Design review: a nanobody against the HNH endonuclease domain-containing protein of Moraxella catarrhalis

The surface in question is a mostly helical face of the target, with one loop at its edge. It mixes greasy patches with acidic side chains. The binder is a nanobody (VHH) of 116 residues that covers this face with its three variable loops, CDR1, CDR2 and CDR3. The target is an HNH endonuclease domain-containing protein, and the sequence used may be one domain of it.

Target sequence: MWVHNADCCKVTRANLEKQYGKMNNRYFGNNGEIYWVNPLTNKTEQINKITMINGKPHIKDPLTGKFEDAEKYKVAVDHILPKSYFTKDSRFSKLPKSVQNSIMNSLENLQPMLKSANSSKGSKTELGGKGWDTWKGRKVNADYKTYLQGIQININEQLQDAYKKHNIK
Starting binder sequence: EVQLVESGGGLVQAGGSLGLSCSASGLTLRYFRVGWYRQAPGKQREFVARISRNGTAKYADTVKGRFTISRDNAKNTVYLQMNSLKPEDTAVYYCSSRVSLDERYWGQGTLVTVSS

Numbering is sequential along each chain as shown, not an antibody scheme. Structures and outcomes alike were computed, not measured: each change in binding reflects how a structure prediction model scored that variant's interface.

In the starting model, binder Y31 and F32 (CDR1) lay against target T146, with Y31 also touching Y147 and F32 reaching Q149 and G150. Binder R33 (CDR1) and R98 (CDR3) formed salt bridges with target E157, and R98 also packed against I153. Binder R53 (CDR2) rested on G150 and I151. In CDR3, the backbone of V99 hydrogen-bonded to Q149, while S100 and L101 met L127 in the loop. Each step below changed the incumbent, the best-ranked design up to that point.

1. Step 1 made the mutations R30V, F32Y and L101K. The calculation strongly disfavored them, and the starting design remained the incumbent. R30 had no steady target contact, F32 packed on T146, Q149 and G150, and L101 both packed on L127 and paired with it backbone to backbone. The model could no longer place the variant with confidence. One likely contributor is L101K, which put a charge where a greasy side chain had met a leucine.

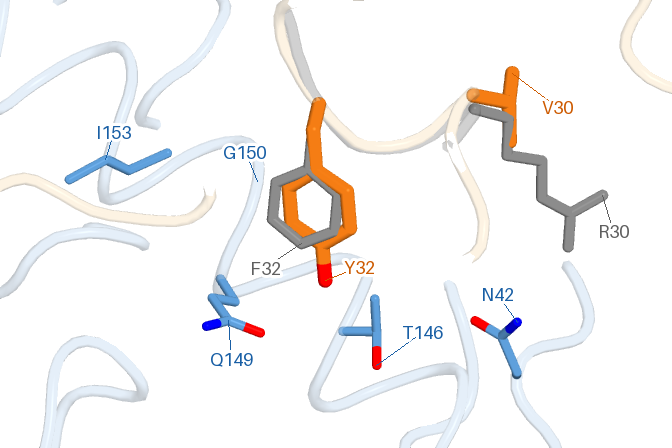
Close-up of R30V and F32Y laid onto the earlier design's pose, with the old side chains gray, the new ones orange and target residues N42, T146, Q149, G150 and I153 blue. Throughout, dashed lines are the polar contacts of just the one model drawn; the description keeps to bonds found in a majority of the models.

2. Step 2 combined R30L, F32H and S100Y. This variant ranked far lower than the incumbent, which was kept. F32 had supplied a greasy ring against T146, Q149 and G150, and S100 a small side chain against L127; neither contact could be read reliably afterwards. Histidine is still aromatic but more polar than phenylalanine, which may have suited this patch poorly, though the three mutations cannot be separated.

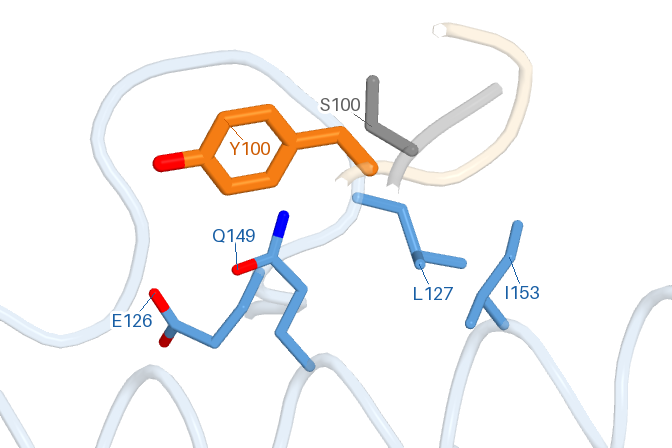
Close-up of S100Y laid onto the earlier design's pose, near target residues E126, L127, Q149 and I153.

3. Step 3 introduced Y31E, F32H and L101M. It was heavily disfavored by the calculation, so nothing was carried forward. Y31 had packed on T146 and Y147, F32 on its neighboring patch and L101 on L127, and the model lost its confident placement of all three. Y31E exchanged an aromatic ring for a negative charge, a plausible part of the problem.

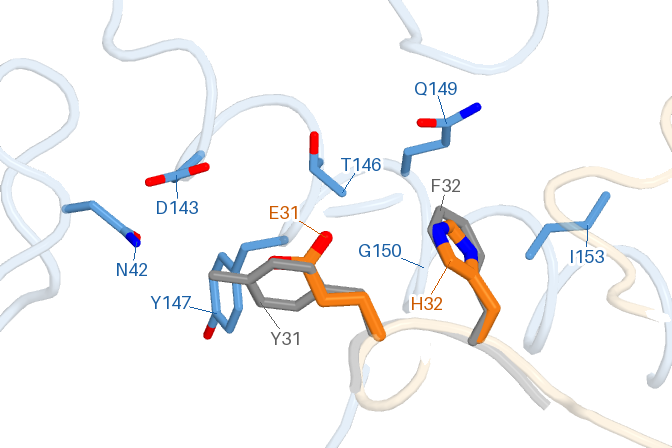
Close-up of Y31E and F32H laid onto the earlier design's pose, near target residues N42, D143, T146, Y147, Q149, G150 and I153.

4. Step 4 paired R30K with V99Q. The pair was favored, ranking higher than the starting design, and became the new incumbent. K30 formed a modelled salt bridge with target D143, where R30 had held no steady contact. Q99 gave up the backbone hydrogen bond to Q149 and only grazed Q149 and I153. Elsewhere, R98 gained packing on E157, while S100 lost its packing on L127 and L101 its backbone pairing there. The new opposite-charge contact at D143 probably helped, but the step does not isolate it from V99Q.

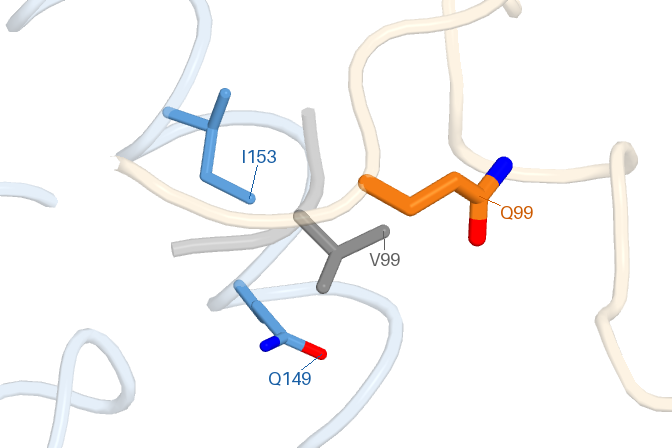
Close-up of V99Q near target residues Q149 and I153.

5. Step 5 tested R33E, R53Y and Q99V on that design. The result ranked far lower, and the incumbent stood. Before the change, R33 hydrogen-bonded to N154 and bridged to E157, R53 packed on I151, and Q99 made only slight contact. No dependable placement survived. R33E set a negative charge toward the acidic E157, where repulsion would be expected.

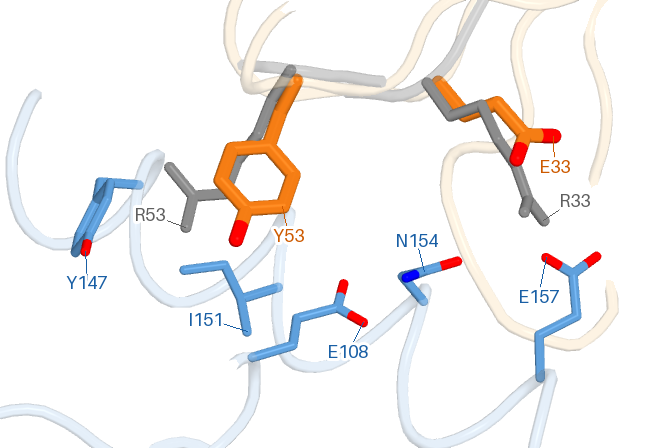
Close-up of R33E and R53Y laid onto the earlier design's pose, near target residues E108, Y147, I151, N154 and E157.

6. Step 6 changed two CDR1 neighbors, Y31R and F32V. The calculation disfavored the pair by a wide margin, and both were dropped. In the incumbent, Y31 hydrogen-bonded to D143 and packed on D143, T146 and Y147, while F32 covered T146, Q149, G150 and I153. The variant had no trustworthy pose. Both mutations removed an aromatic ring, which may have cost contact area across this face.

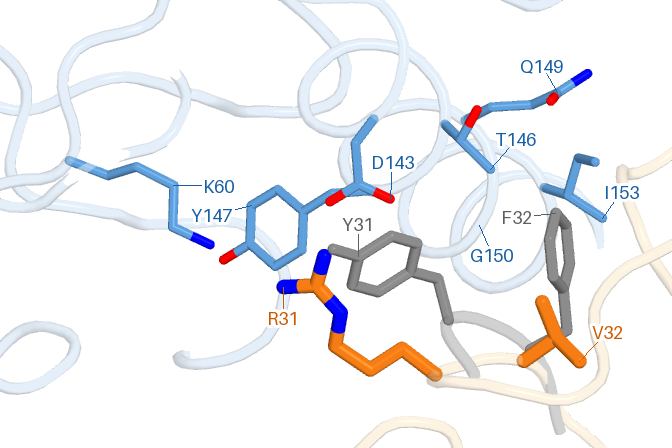
Close-up of Y31R and F32V laid onto the earlier design's pose, near target residues K60, D143, T146, Y147, Q149, G150 and I153.

7. Step 7 brought together V34M, R98E and S100T. It ranked far below the incumbent, which stayed in place. V34 had no steady contact and S100 only brushed I153, but R98 packed on I153 and E157 and bridged to E157. The modelled interface became unreliable. Reversing the charge at position 98, opposite an acid, is the likeliest reason.

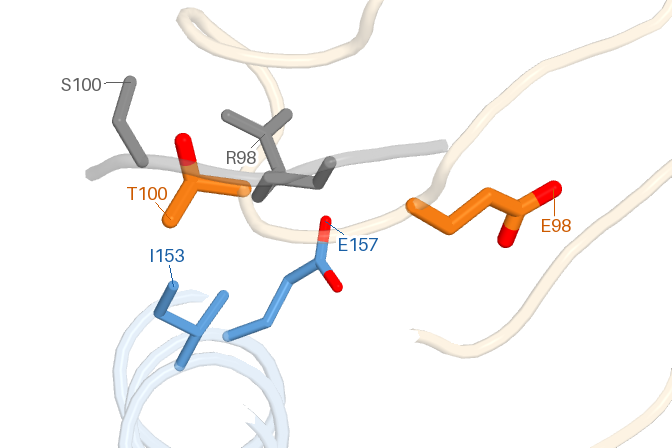
Close-up of R98E and S100T laid onto the earlier design's pose, near target residues I153 and E157.

8. Step 8 made three CDR3 mutations, L101I, E103K and R104K. Together they were favored by the calculation and all three were carried forward. I101 kept the packing on L127 but lost L101's contact with N156. Positions 103 and 104 had no steady target contact before or after. Elsewhere, the unchanged R53 gained a salt bridge with E108. That extra charge pairing may have contributed, but the contacts do not show which mutation brought it about.

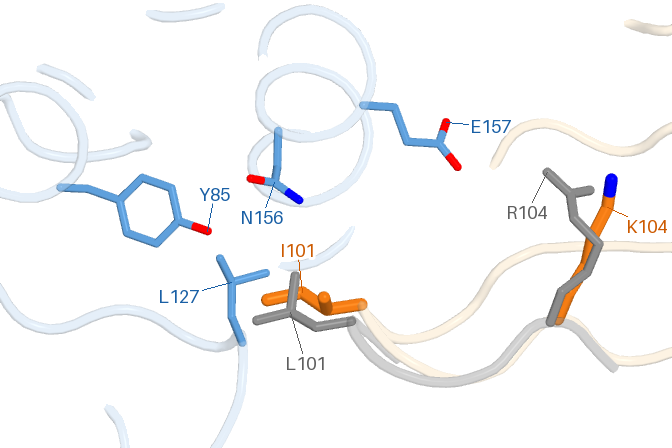
Close-up of L101I and R104K near target residues Y85, L127, N156 and E157.

9. Step 9 carried F32I and R53V. The variant ranked far lower and was set aside. F32 had spread over T146, Q149, G150 and I153, and R53 had packed on I151 while bridging to E108. Neither replacement was placed confidently. Valine has no charge with which to answer E108, a probable loss, although F32I changed at the same time.

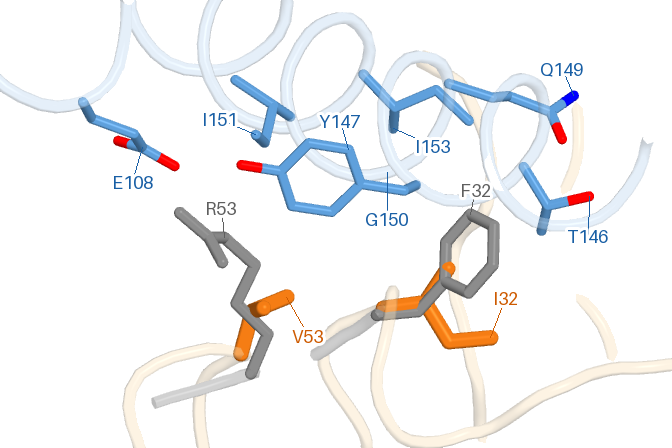
Close-up of F32I and R53V laid onto the earlier design's pose, near target residues E108, T146, Y147, Q149, G150, I151 and I153.

10. Step 10 applied Y31F, R53K and I101F. Strongly disfavored, it left the incumbent unchanged. Y31 had hydrogen-bonded to N42 and D143 as well as packing on D143, T146 and Y147; R53 held E108 and I151, and I101 sat on L127. The model gave no firm position for the new side chains. Phenylalanine keeps the ring but lacks the hydroxyl, so lost hydrogen bonding at position 31 is one plausible cost.

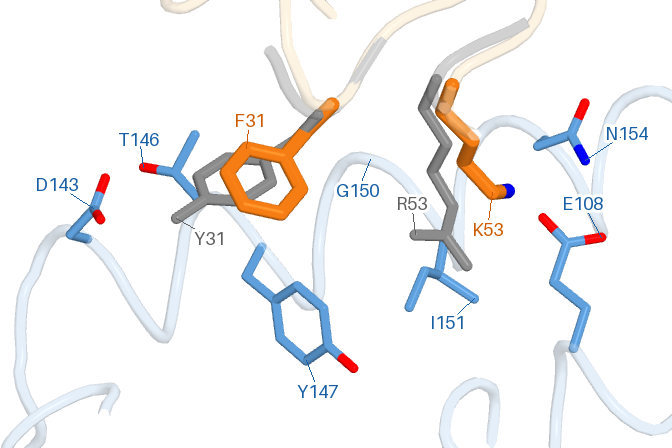
Close-up of Y31F and R53K laid onto the earlier design's pose, near target residues E108, D143, T146, Y147, G150, I151 and N154.

11. Step 11 replaced both CDR1 aromatics, with Y31I and F32T. The calculation placed it far below the incumbent, and neither mutation was retained. The old pair had covered a continuous stretch from D143 to I153, with Y31 also hydrogen-bonding to N42 and D143. Confidence in the pose disappeared. Losing two rings at once probably left this stretch poorly filled.

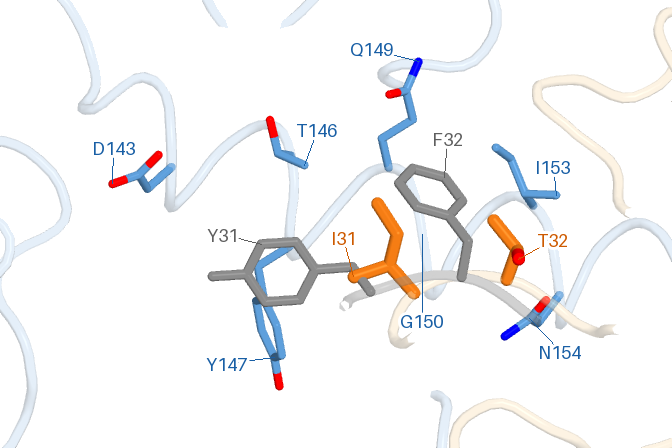
Close-up of Y31I and F32T near target residues D143, T146, Y147, Q149, G150, I153 and N154.

12. Step 12 joined Y31W, R98P and S100Y. This too ranked far lower, and the incumbent was kept. Y31 had combined packing with hydrogen bonds to N42 and D143, R98 had bridged to E157, and S100 had touched I153 lightly. None of the replacements had a settled position in the model. Proline cannot supply the positive charge that R98 offered E157, which may explain part of the drop.

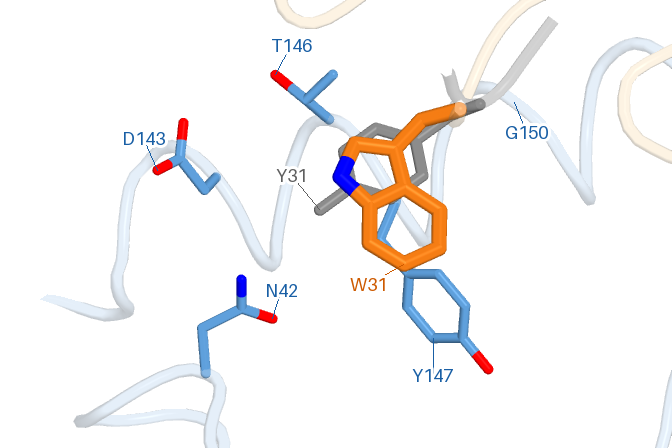
Close-up of Y31W near target residues N42, D143, T146, Y147 and G150.

13. Step 13 tried F32Y, S100N and I101V. It was disfavored by a large margin, so the earlier residues stayed. F32 had packed on T146, Q149, G150 and I153, S100 had made marginal contact with I153, and I101 had packed on L127. The pose was no longer credible. F32Y added a polar hydroxyl to a ring in a largely greasy contact, a possible cost, but the small size of these changes leaves the scale of the drop unexplained.

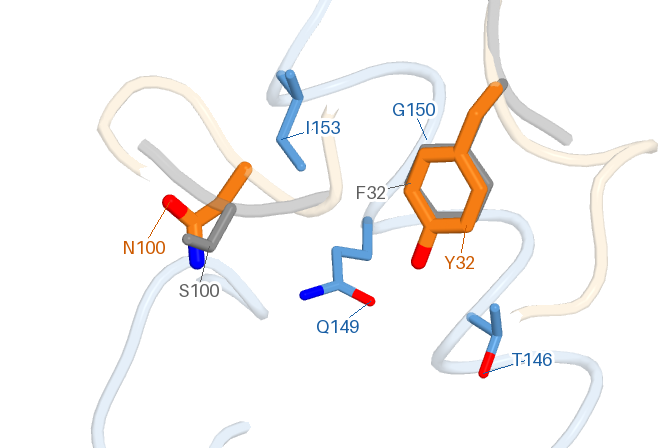
Close-up of F32Y and S100N laid onto the earlier design's pose, near target residues T146, Q149, G150 and I153.

14. Step 14 set Y31M, R53M and Q99I into the incumbent. The variant ranked far lower and was not adopted. Y31's hydrogen bonds to N42 and D143 and R53's salt bridge with E108 had no confident counterpart afterwards; Q99 had been only a light contact. Methionine can pack but carries no charge, so the loss at E108 is a reasonable suspect.

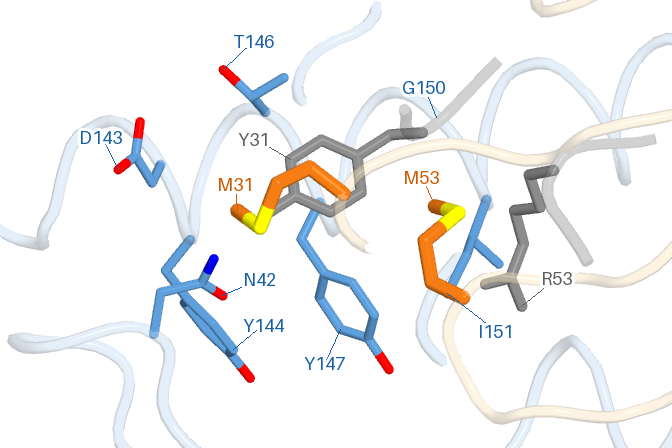
Close-up of Y31M and R53M near target residues N42, D143, Y144, T146, Y147, G150 and I151.

15. Step 15 altered R50N, T56S and D102E. The trio ranked higher and became the new incumbent. None of the three positions, two in CDR2 and one in CDR3, had a steady target contact before or after. The contacts therefore do not explain the gain, and no single mutation can be credited.

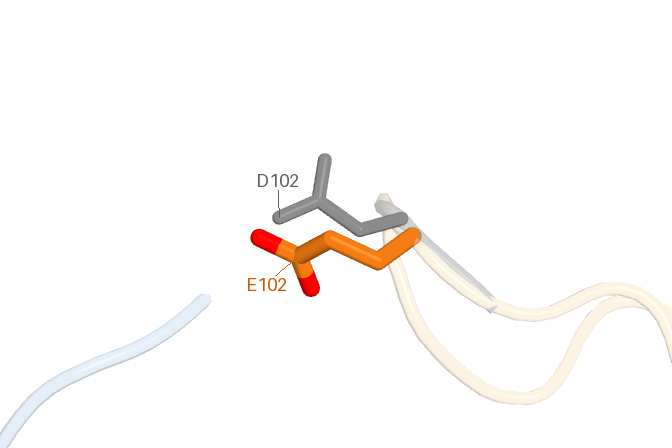
Close-up of D102E, with no target residue close enough to be drawn.

16. Step 16 put Y31M, R33K and R53L into this design. The calculation strongly disfavored them, and the incumbent held. This time the new contacts could be read: M31 still packed on T146 and Y147 but lost the hydrogen bond to D143 and the packing there. K33 packed on N154 where R33 had lightly touched N154 and E157, and L53 packed on Y147, G150 and I151 where R53 had met I151 alone. The lost polar contact at D143 may have outweighed the added greasy packing.

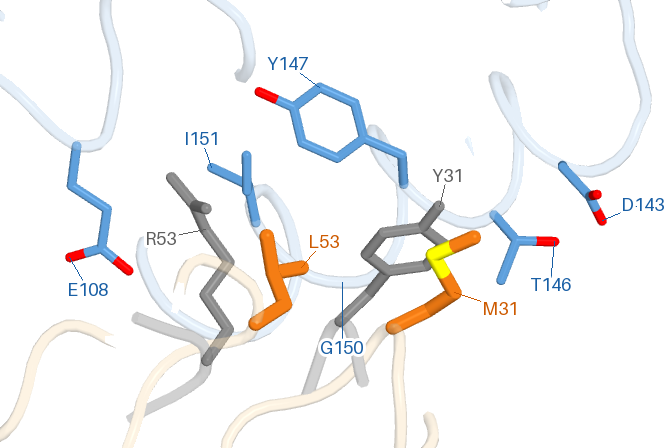
Close-up of Y31M and R53L near target residues E108, D143, T146, Y147, G150 and I151.

The best design was therefore the one from step 15, carrying R30K, R50N, T56S, V99Q, L101I, D102E, E103K and R104K relative to the start. It ranked far higher than the starting design, with a predicted interface of moderate confidence.

Best binder sequence: EVQLVESGGGLVQAGGSLGLSCSASGLTLKYFRVGWYRQAPGKQREFVANISRNGSAKYADTVKGRFTISRDNAKNTVYLQMNSLKPEDTAVYYCSSRQSIEKKYWGQGTLVTVSS

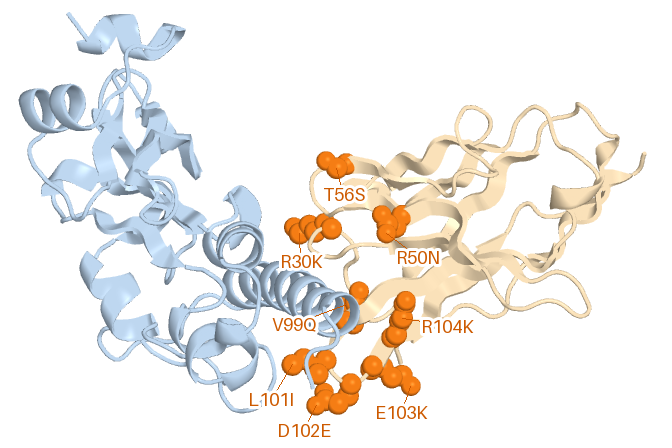
The whole complex, with the target pale blue, the binder pale orange and the side chains that differ from the start shown as orange spheres.

What this target wants from a binder, as far as the predictions go, is a pair of aromatic side chains flanked by positive charges. They favor tyrosine at binder position 31, where a ring packs on T146 and Y147 and a hydroxyl can serve D143, and phenylalanine at 32 against T146, Q149, G150 and I153. Every replacement tried at either position ranked far lower, though always alongside other mutations.

Positive charge is favored at 98, facing E157, and lysine at 30 can reach D143. Arginine is the safest choice at 33 and 53, since even lysine ranked poorly there in combination; the contact of R53 with E108 came and went between models. Near L127, position 101 favored a mid-sized aliphatic residue: isoleucine arrived with a gain, while lysine, methionine, phenylalanine and valine all sat in disfavored combinations. Glutamine at 99 was acceptable despite its slight contact.

The predictions advise against acids facing E157 and against trading the CDR1 aromatics for smaller or more polar side chains. They also suggest that extra greasy packing does not make up for lost polar contacts. Positions away from the target, such as 50, 56, 102, 103 and 104, tolerated change in the favored combinations, but their separate effects remain unknown.